The target is protein TusB from Endozoicomonadaceae bacterium Pac_P3-11-1: MNTLHIVNKPGSPLALCQRAILPDDGILFIEDGVYCIKENLDDMKNLTQEQSIYCLKTDCQARGIVTIHPHISVIDYDIFVTLSCQYDQVISWF

The starting nanobody, numbered sequentially along its chain: DVQLQESGGGLVQAGGSLRLSCAASGSILDMINIGWWRQAPGKEREFVARIDYEGTITLADSVKGRFTISIDSAENTLALQMNRLKPEDTAVYYCFASLSRPYWGQGTQVTVSS

Backbone model:
């Protein structure tokens, strides 16, 4: 069983997600959550290089985030929908 | 489940070339990202190159102009052409693919002698 975790802002939502996330889970940053990207790997001590990390392209573009760590997959909304169907469950941390 | 198997590693003199291949058991065209990472002794695994689902290629600054990444969809393989190799390129090279989870190959050793 694997879970897609969706985080829409830094702070509490990210902290709660970090306590729940498991190695084969994925994490998707949306909205203001994309700001976590600049600090996510050092600040998210539970994440490993083996977890799938995503961010929405439109949310990154809207916020001027252009330098993105190579481990992070920048995806569009169609891929987001596909992922939500492929994971066993989806948990939102808003 | 996707299985990834690298080949093509070996010993080469500085300035030489190698071509790495990665065979995948699932369709490479279905992946969100597919690419290469490497790990030198005593160092963290570092990004080398990737192709995303839109066909966009990203290369690490340290390999731009020297390495080329490509997909052979008919053979369902990923390739990394490495030219003008330097001793600093010495590492175990891992094939990487991302779908609903990450998939890693076993790695292939590349050793560049001076």
């Amino acid at each position: 069983m694997n879970t897609l975790h969706i985080v829409n802002k830094p702070g509490s939502p990210l902290a709660l997600c970090q306590r729940a996330i498991l190695p084969d889970d994925g994490i998707l940053f949306i909205e203001d959550g994309v700001y976590c990207i600049k600090e996510n790997l050092d600040d998210m001590k539970n994440l490993t290089q083996e977890q799938s990390i995503y961010c929405l392209k439109t949310d990154c573009q809207a916020r001027g985030i252009v330098t993105i760590h190579p481990h992070i997959s920048v995806i569009d909304y169609d891929i987001f929908v596909t992922l939500s169907c492929q994971y066993d469950q989806v948990i939102s941390w808003f | 489940d996707v299985q990834l198997q690298e080949s093509g590693g070996g010993l080469v003199q500085a300035g030489g070339s190698l071509r790495l291949s990665c065979a995948a058991s699932g369709s490479i065209l279905d992946m969100i990202n597919i690419g290469w990472w490497r790990q030198a002794p005593g160092k963290e695994r570092e990004f080398v190159a990737r192709i995303d689902y839109e066909g966009t290629i990203t290369l690490a600054d340290s390999v731009k102009g020297r390495f080329t990444i490509s997909i052979d969809s008919a053979e369902n393989t990923l390739a990394l052409q490495m030219n003008r190799l330097k001793p600093e390129d010495t590492a175990v090279y891992y094939c990487f693919a991302s779908l609903s989870r990450p998939y890693w190959g076993q790695g292939t050793q590349v050793t560049v002698s001076s």

All structures and binding effects described here were computed, and none was measured.

Trial 1 introduced S to D at position 100, in CDR3 of the starting design, and produced no net change in predicted binding. The serine had rested against target Y87 and hydrogen-bonded to it through the binder's backbone. The aspartate variant could not be placed reliably, so its contacts were unknown. The starting design remained the baseline.

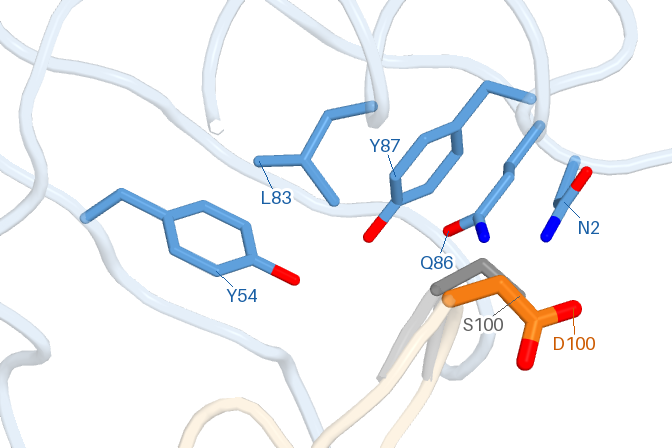
S to D at position 100 near target Y54, Q86 and Y87, with the old side chain gray, the new one orange and target residues blue. In every panel, a dashed line is a polar contact in that particular model; the description keeps to bonds found in a majority of the models.

Trial 2, Y to R at position 53 with E to Y at position 54, came out worse than the baseline in the prediction. In CDR2, the original tyrosine had lain against target I75, D76 and I79 and hydrogen-bonded to D76, while the glutamate formed a salt bridge with target K57. With no dependable model of the variant, neither mutation could be singled out.

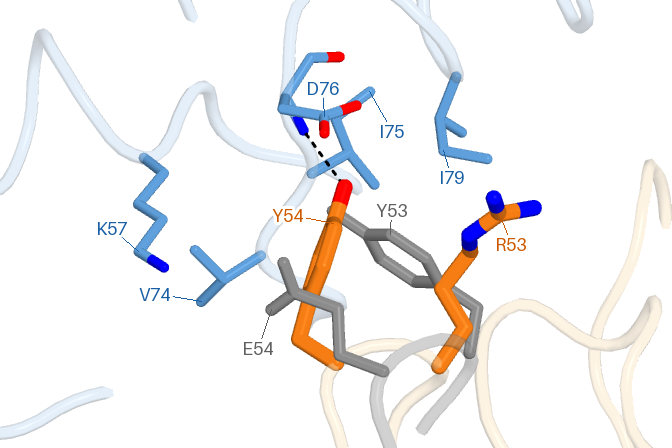
Y to R at position 53 and E to Y at position 54, with target K57, D76 and I79.

In a word, the predicted effect of Y to N at position 53 in trial 3 was unfavorable. The binding geometry was uncertain, but asparagine can hydrogen-bond while offering little nonpolar surface, so it probably could not replace the ring against the target's isoleucines.

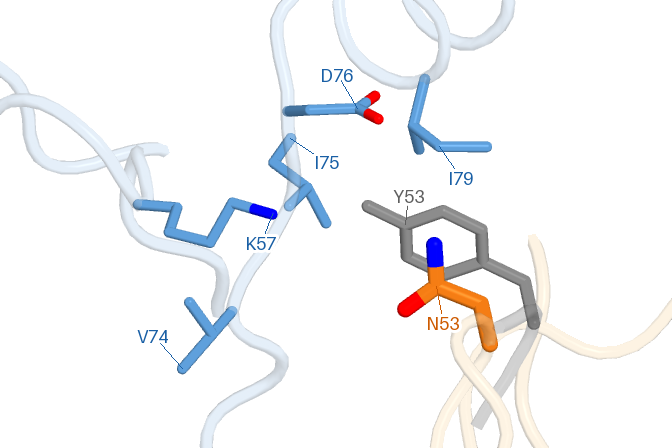
Y to N at position 53, with target I75, D76 and I79.

With R to N at position 50 and L to I at position 99 in trial 4, predicted binding worsened. The CDR2 arginine had hydrogen-bonded to the backbone of target P70 and I72, and the CDR3 leucine's backbone to target Y54. Asparagine may have been too short to do the arginine's job, though the paired mutations and an unresolved pose left this open.

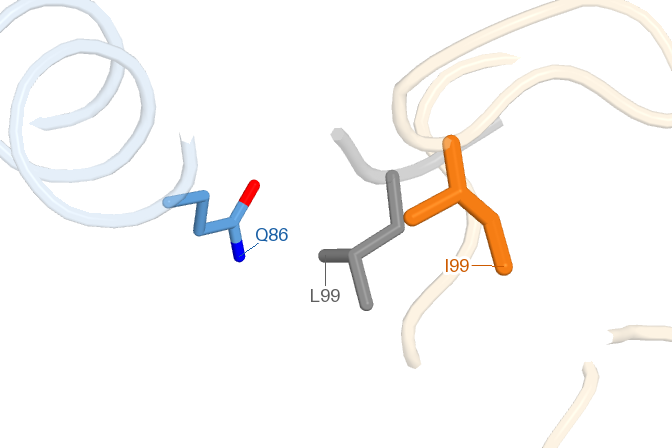
L to I at position 99, with target Q86.

For trial 5, Y to L at position 53, the computed affinity declined from the baseline. Leucine is hydrophobic, but lacks tyrosine's flat ring and hydroxyl. No trustworthy pose emerged, yet the result suggested that hydrophobicity alone was not enough beside target I75, D76 and I79.

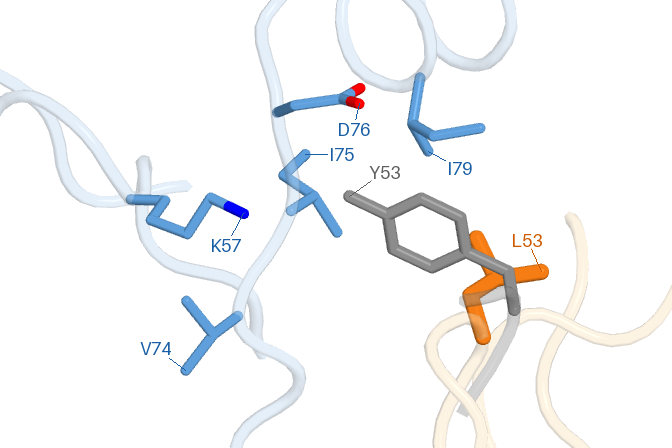
Y to L at position 53, with target I75, D76 and I79.

In the trial 6 variant, Y to H at position 53 with P to T at position 102, the binder's predicted hold was about the same. The CDR3 proline had sat against target E50, Q51 and S52. Histidine may have preserved some aromatic packing, but the new contacts were uncertain and the mutations could have offset each other. Neither was kept.

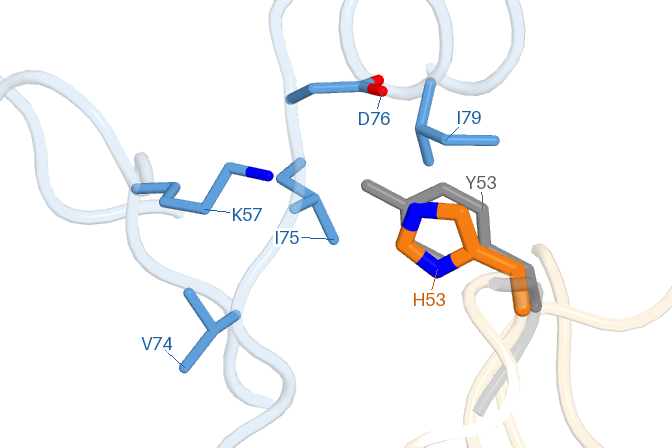
Y to H at position 53, with target I75, D76 and I79.

Trial 7 introduced N to T at position 33 and Y to K at position 53, producing a loss in predicted binding. The CDR1 asparagine had hydrogen-bonded to target S73. Lysine might have paired with target D76, but it removed the ring and added positive charge near target K57. The model was too uncertain to assign a cause.

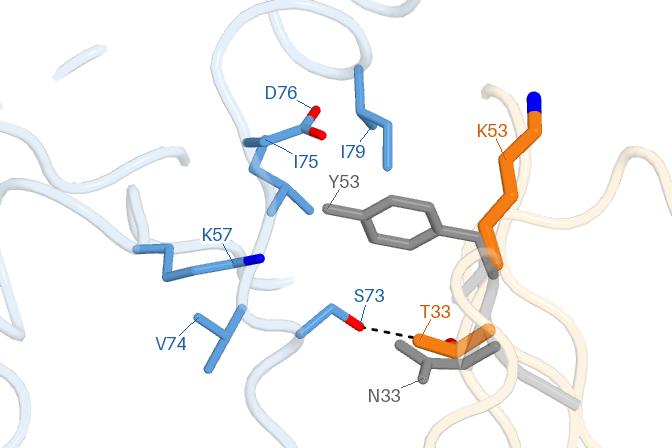
N to T at position 33 and Y to K at position 53, with target K57, S73 and D76.

Trial 8, P to K at position 102, was predicted to bind better than the baseline. Where proline had only packed, lysine hydrogen-bonded to the backbone of target T48 and Q51. Its long, positive side chain probably suited the carbonyls of this loop. Binder I32 also gained contact with target I75, and binder L99 with target Q86, although binder R101 lost a salt bridge to target D24. This became the baseline.

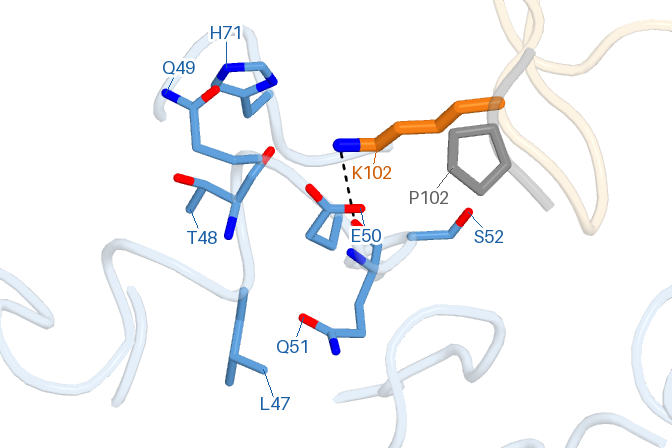
P to K at position 102, with target T48, E50 and Q51.

The computed verdict on Y to P at position 53 in trial 9 was negative. Proline made no lasting contact, giving up the packing on target I75, D76 and I79 and the hydrogen bond to the D76 backbone. Binder L99 picked up target L83, but binder I32 lost both I75 and L83, suggesting that the tyrosine also helped seat CDR1.

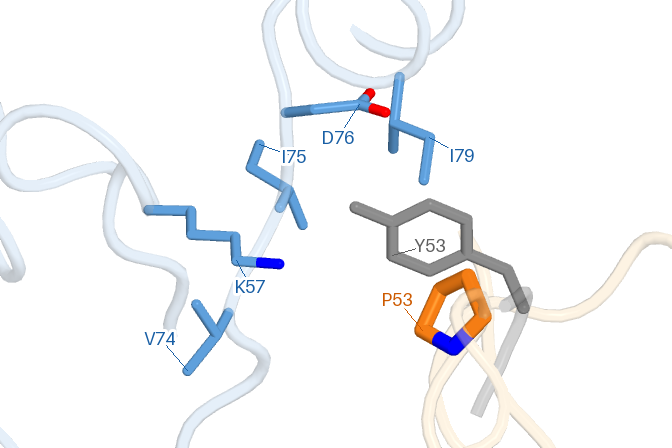
Y to P at position 53, with target I75, D76 and I79.

With E to R at position 54 and K to I at position 102 in trial 10, modelled binding weakened. Arginine reached the backbone of target V74, but replaced the salt bridge to target K57 with like charges close together. Isoleucine only grazed the loop that lysine had hydrogen-bonded. Either change could have accounted for the loss.

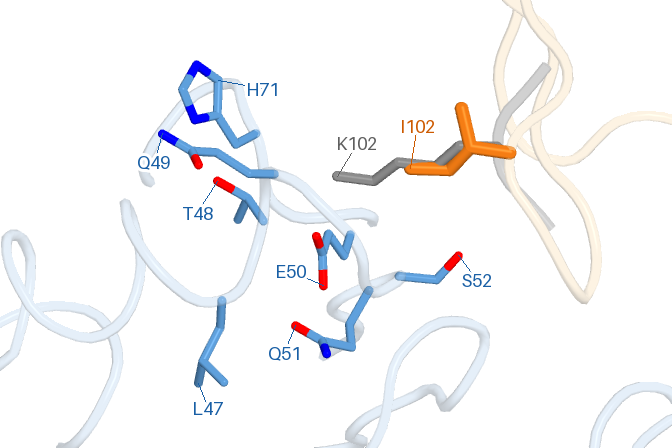
K to I at position 102, with target T48, Q51 and S52.

For trial 11, N to D at position 33 with E to D at position 54, predicted affinity improved greatly. Binder D33 kept the hydrogen bond to target S73, perhaps as a stronger acceptor. The shorter binder D54 kept the salt bridge to target K57 without sitting close to the negative target D76, which plausibly eased repulsion. Binder S100 gained a backbone hydrogen bond to target S52, and binder K102 reached target E50 and H71, while binder L99 lost target Q86. Both mutations entered the baseline, their separate contributions unknown.

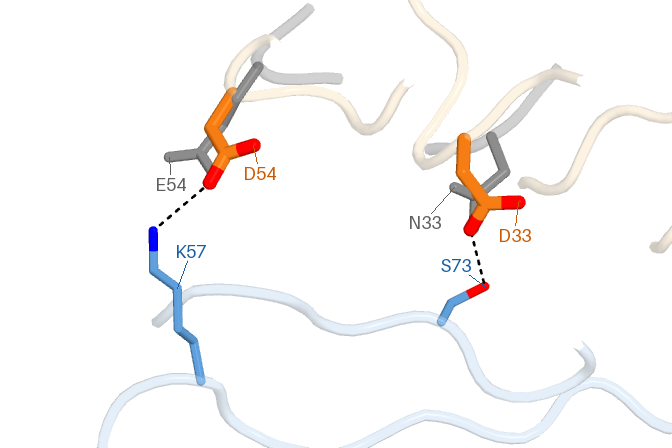
N to D at position 33 and E to D at position 54, with target S73 and K57.

In the trial 12 variant, K to T at position 102, the predicted hold was far weaker. In this baseline, lysine hydrogen-bonded to the backbone of target Q49, Q51 and H71 and packed against E50. Threonine merely brushed target S52, apparently lacking the reach and charge to bridge the two loops.

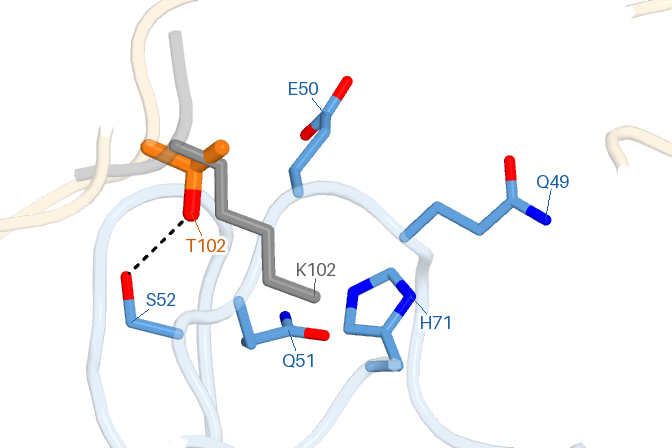
K to T at position 102, with target Q49, E50, Q51 and H71.

Trial 13 introduced R to Y at position 50 and produced a large loss in predicted binding. Arginine's hydrogen bonds to the backbone of target P70 and I72 gave way to a faint contact with P70. Binder S100 and K102 also lost some contacts, so the arginine's flexible, donor-rich side chain probably helped position the wider interface.

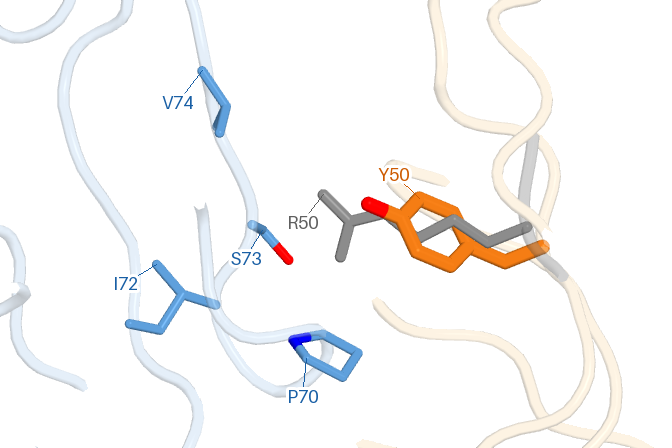
R to Y at position 50, with target P70 and I72.

Trial 14, D to L at position 33 with Y to E at position 53, was computed to be far worse than the baseline. Leucine could not hydrogen-bond to target S73 and hardly met the surface. Glutamate retained packing on target I79 but put negative charge beside target D76. Binder I32 also lost target I75 and L83, and a few new contacts elsewhere evidently did not compensate.

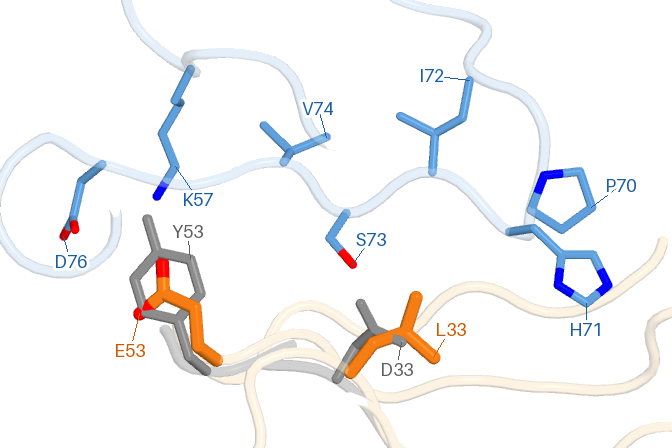
D to L at position 33 and Y to E at position 53, with target S73 and D76.

The predicted effect of D to G at position 33 with Y to N at position 53, in trial 15, was strongly unfavorable. The complex could not be modelled with confidence. Glycine left no side chain for target S73, and asparagine at position 53 had already fared poorly alone, so both may have contributed.

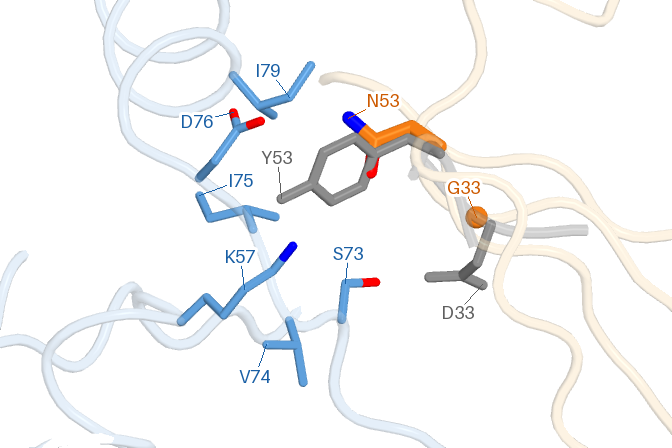
D to G at position 33 and Y to N at position 53, with target S73, D76 and I79.

With D to R at position 54 and K to V at position 102 in trial 16, predicted binding worsened sharply. Arginine formed a salt bridge with target D76 and a hydrogen bond to the V74 backbone, but again faced the positive target K57. Valine kept the packing on target E50 and none of lysine's hydrogen bonds. The new salt bridge appeared to be a poor exchange for these combined losses.

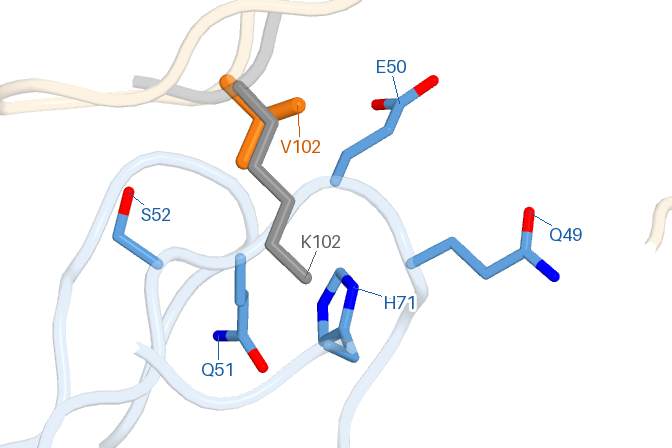
K to V at position 102, with target Q49, E50, Q51 and H71.

For trial 17, I to L at position 32 with D to N at position 33, computed affinity fell steeply. Leucine still packed on target Y54, I75 and I79, trading L83 for S73, and asparagine still hydrogen-bonded to S73. Binder K102 lost its hydrogen bonds to target H71. These modest shifts did not fully explain so large a drop, though it was consistent with a preference for aspartate at position 33.

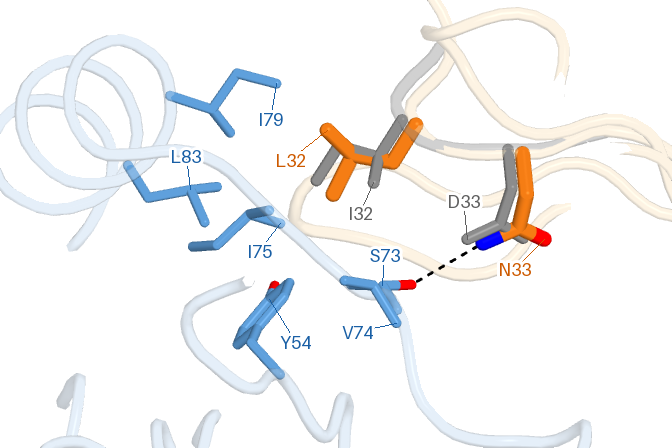
I to L at position 32 and D to N at position 33, with target Y54, S73 and L83.

In the trial 18 variant, S to A at position 98 with L to H at position 99, the predicted hold was stronger. Alanine, like serine, had only slight contact with target S73. Histidine kept the backbone hydrogen bond to target Y54 and added a hydrogen bond to target Q86, which leucine's side chain could not make. Binder K102 lost a hydrogen bond to target H71 but still engaged its backbone. The Q86 contact was a plausible source of the gain, although the mutations were not tested separately. Both were kept.

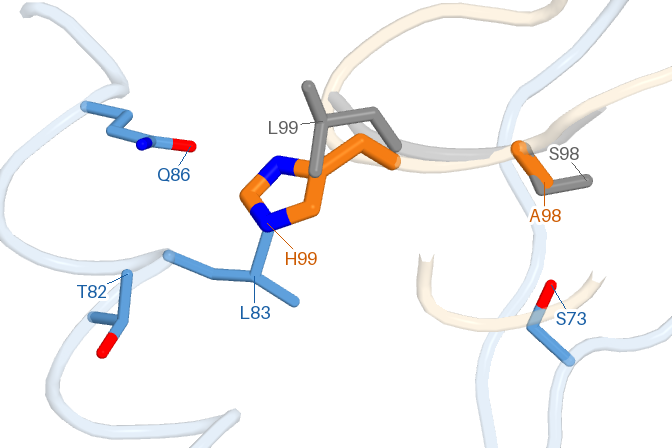
S to A at position 98 and L to H at position 99, with target S73 and Q86.

This variant was the best design overall, with a confidently modelled interface and far better predicted binding than the start: DVQLQESGGGLVQAGGSLRLSCAASGSILDMIDIGWWRQAPGKEREFVARIDYDGTITLADSVKGRFTISIDSAENTLALQMNRLKPEDTAVYYCFAAHSRKYWGQGTQVTVSS

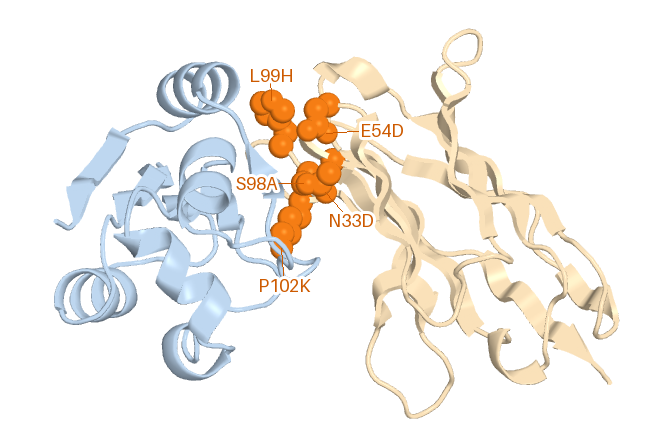
The final complex, with the target pale blue, the binder pale orange and side chains that differ from the start as orange spheres.

Against TusB, the predictions favored long, positive hydrogen-bond donors directed at the target's loop backbone: binder R50 for target P70 and I72, and binder K102 for target Q49, Q51 and H71. They favored tyrosine at binder position 53 over target I75, D76 and I79, with histidine only a tentative alternative. Aspartates at binder positions 33 and 54, facing target S73 and K57, were favored as a pair, as were binder A98 and H99, the histidine reaching target Q86. Binder I32 covered target Y54, I75, I79 and L83, while framework residues W37 and F47, never varied, packed on the target's P70 loop. Binder H99 and S100 added backbone hydrogen bonds.

The predictions argued against nonaromatic residues at binder position 53, tyrosine at 50 and trading lysine at 102 for a short, uncharged side chain. On the weaker evidence of paired mutations, they also disfavored arginine at binder position 54, nonpolar residues at 33 and leucine at 32.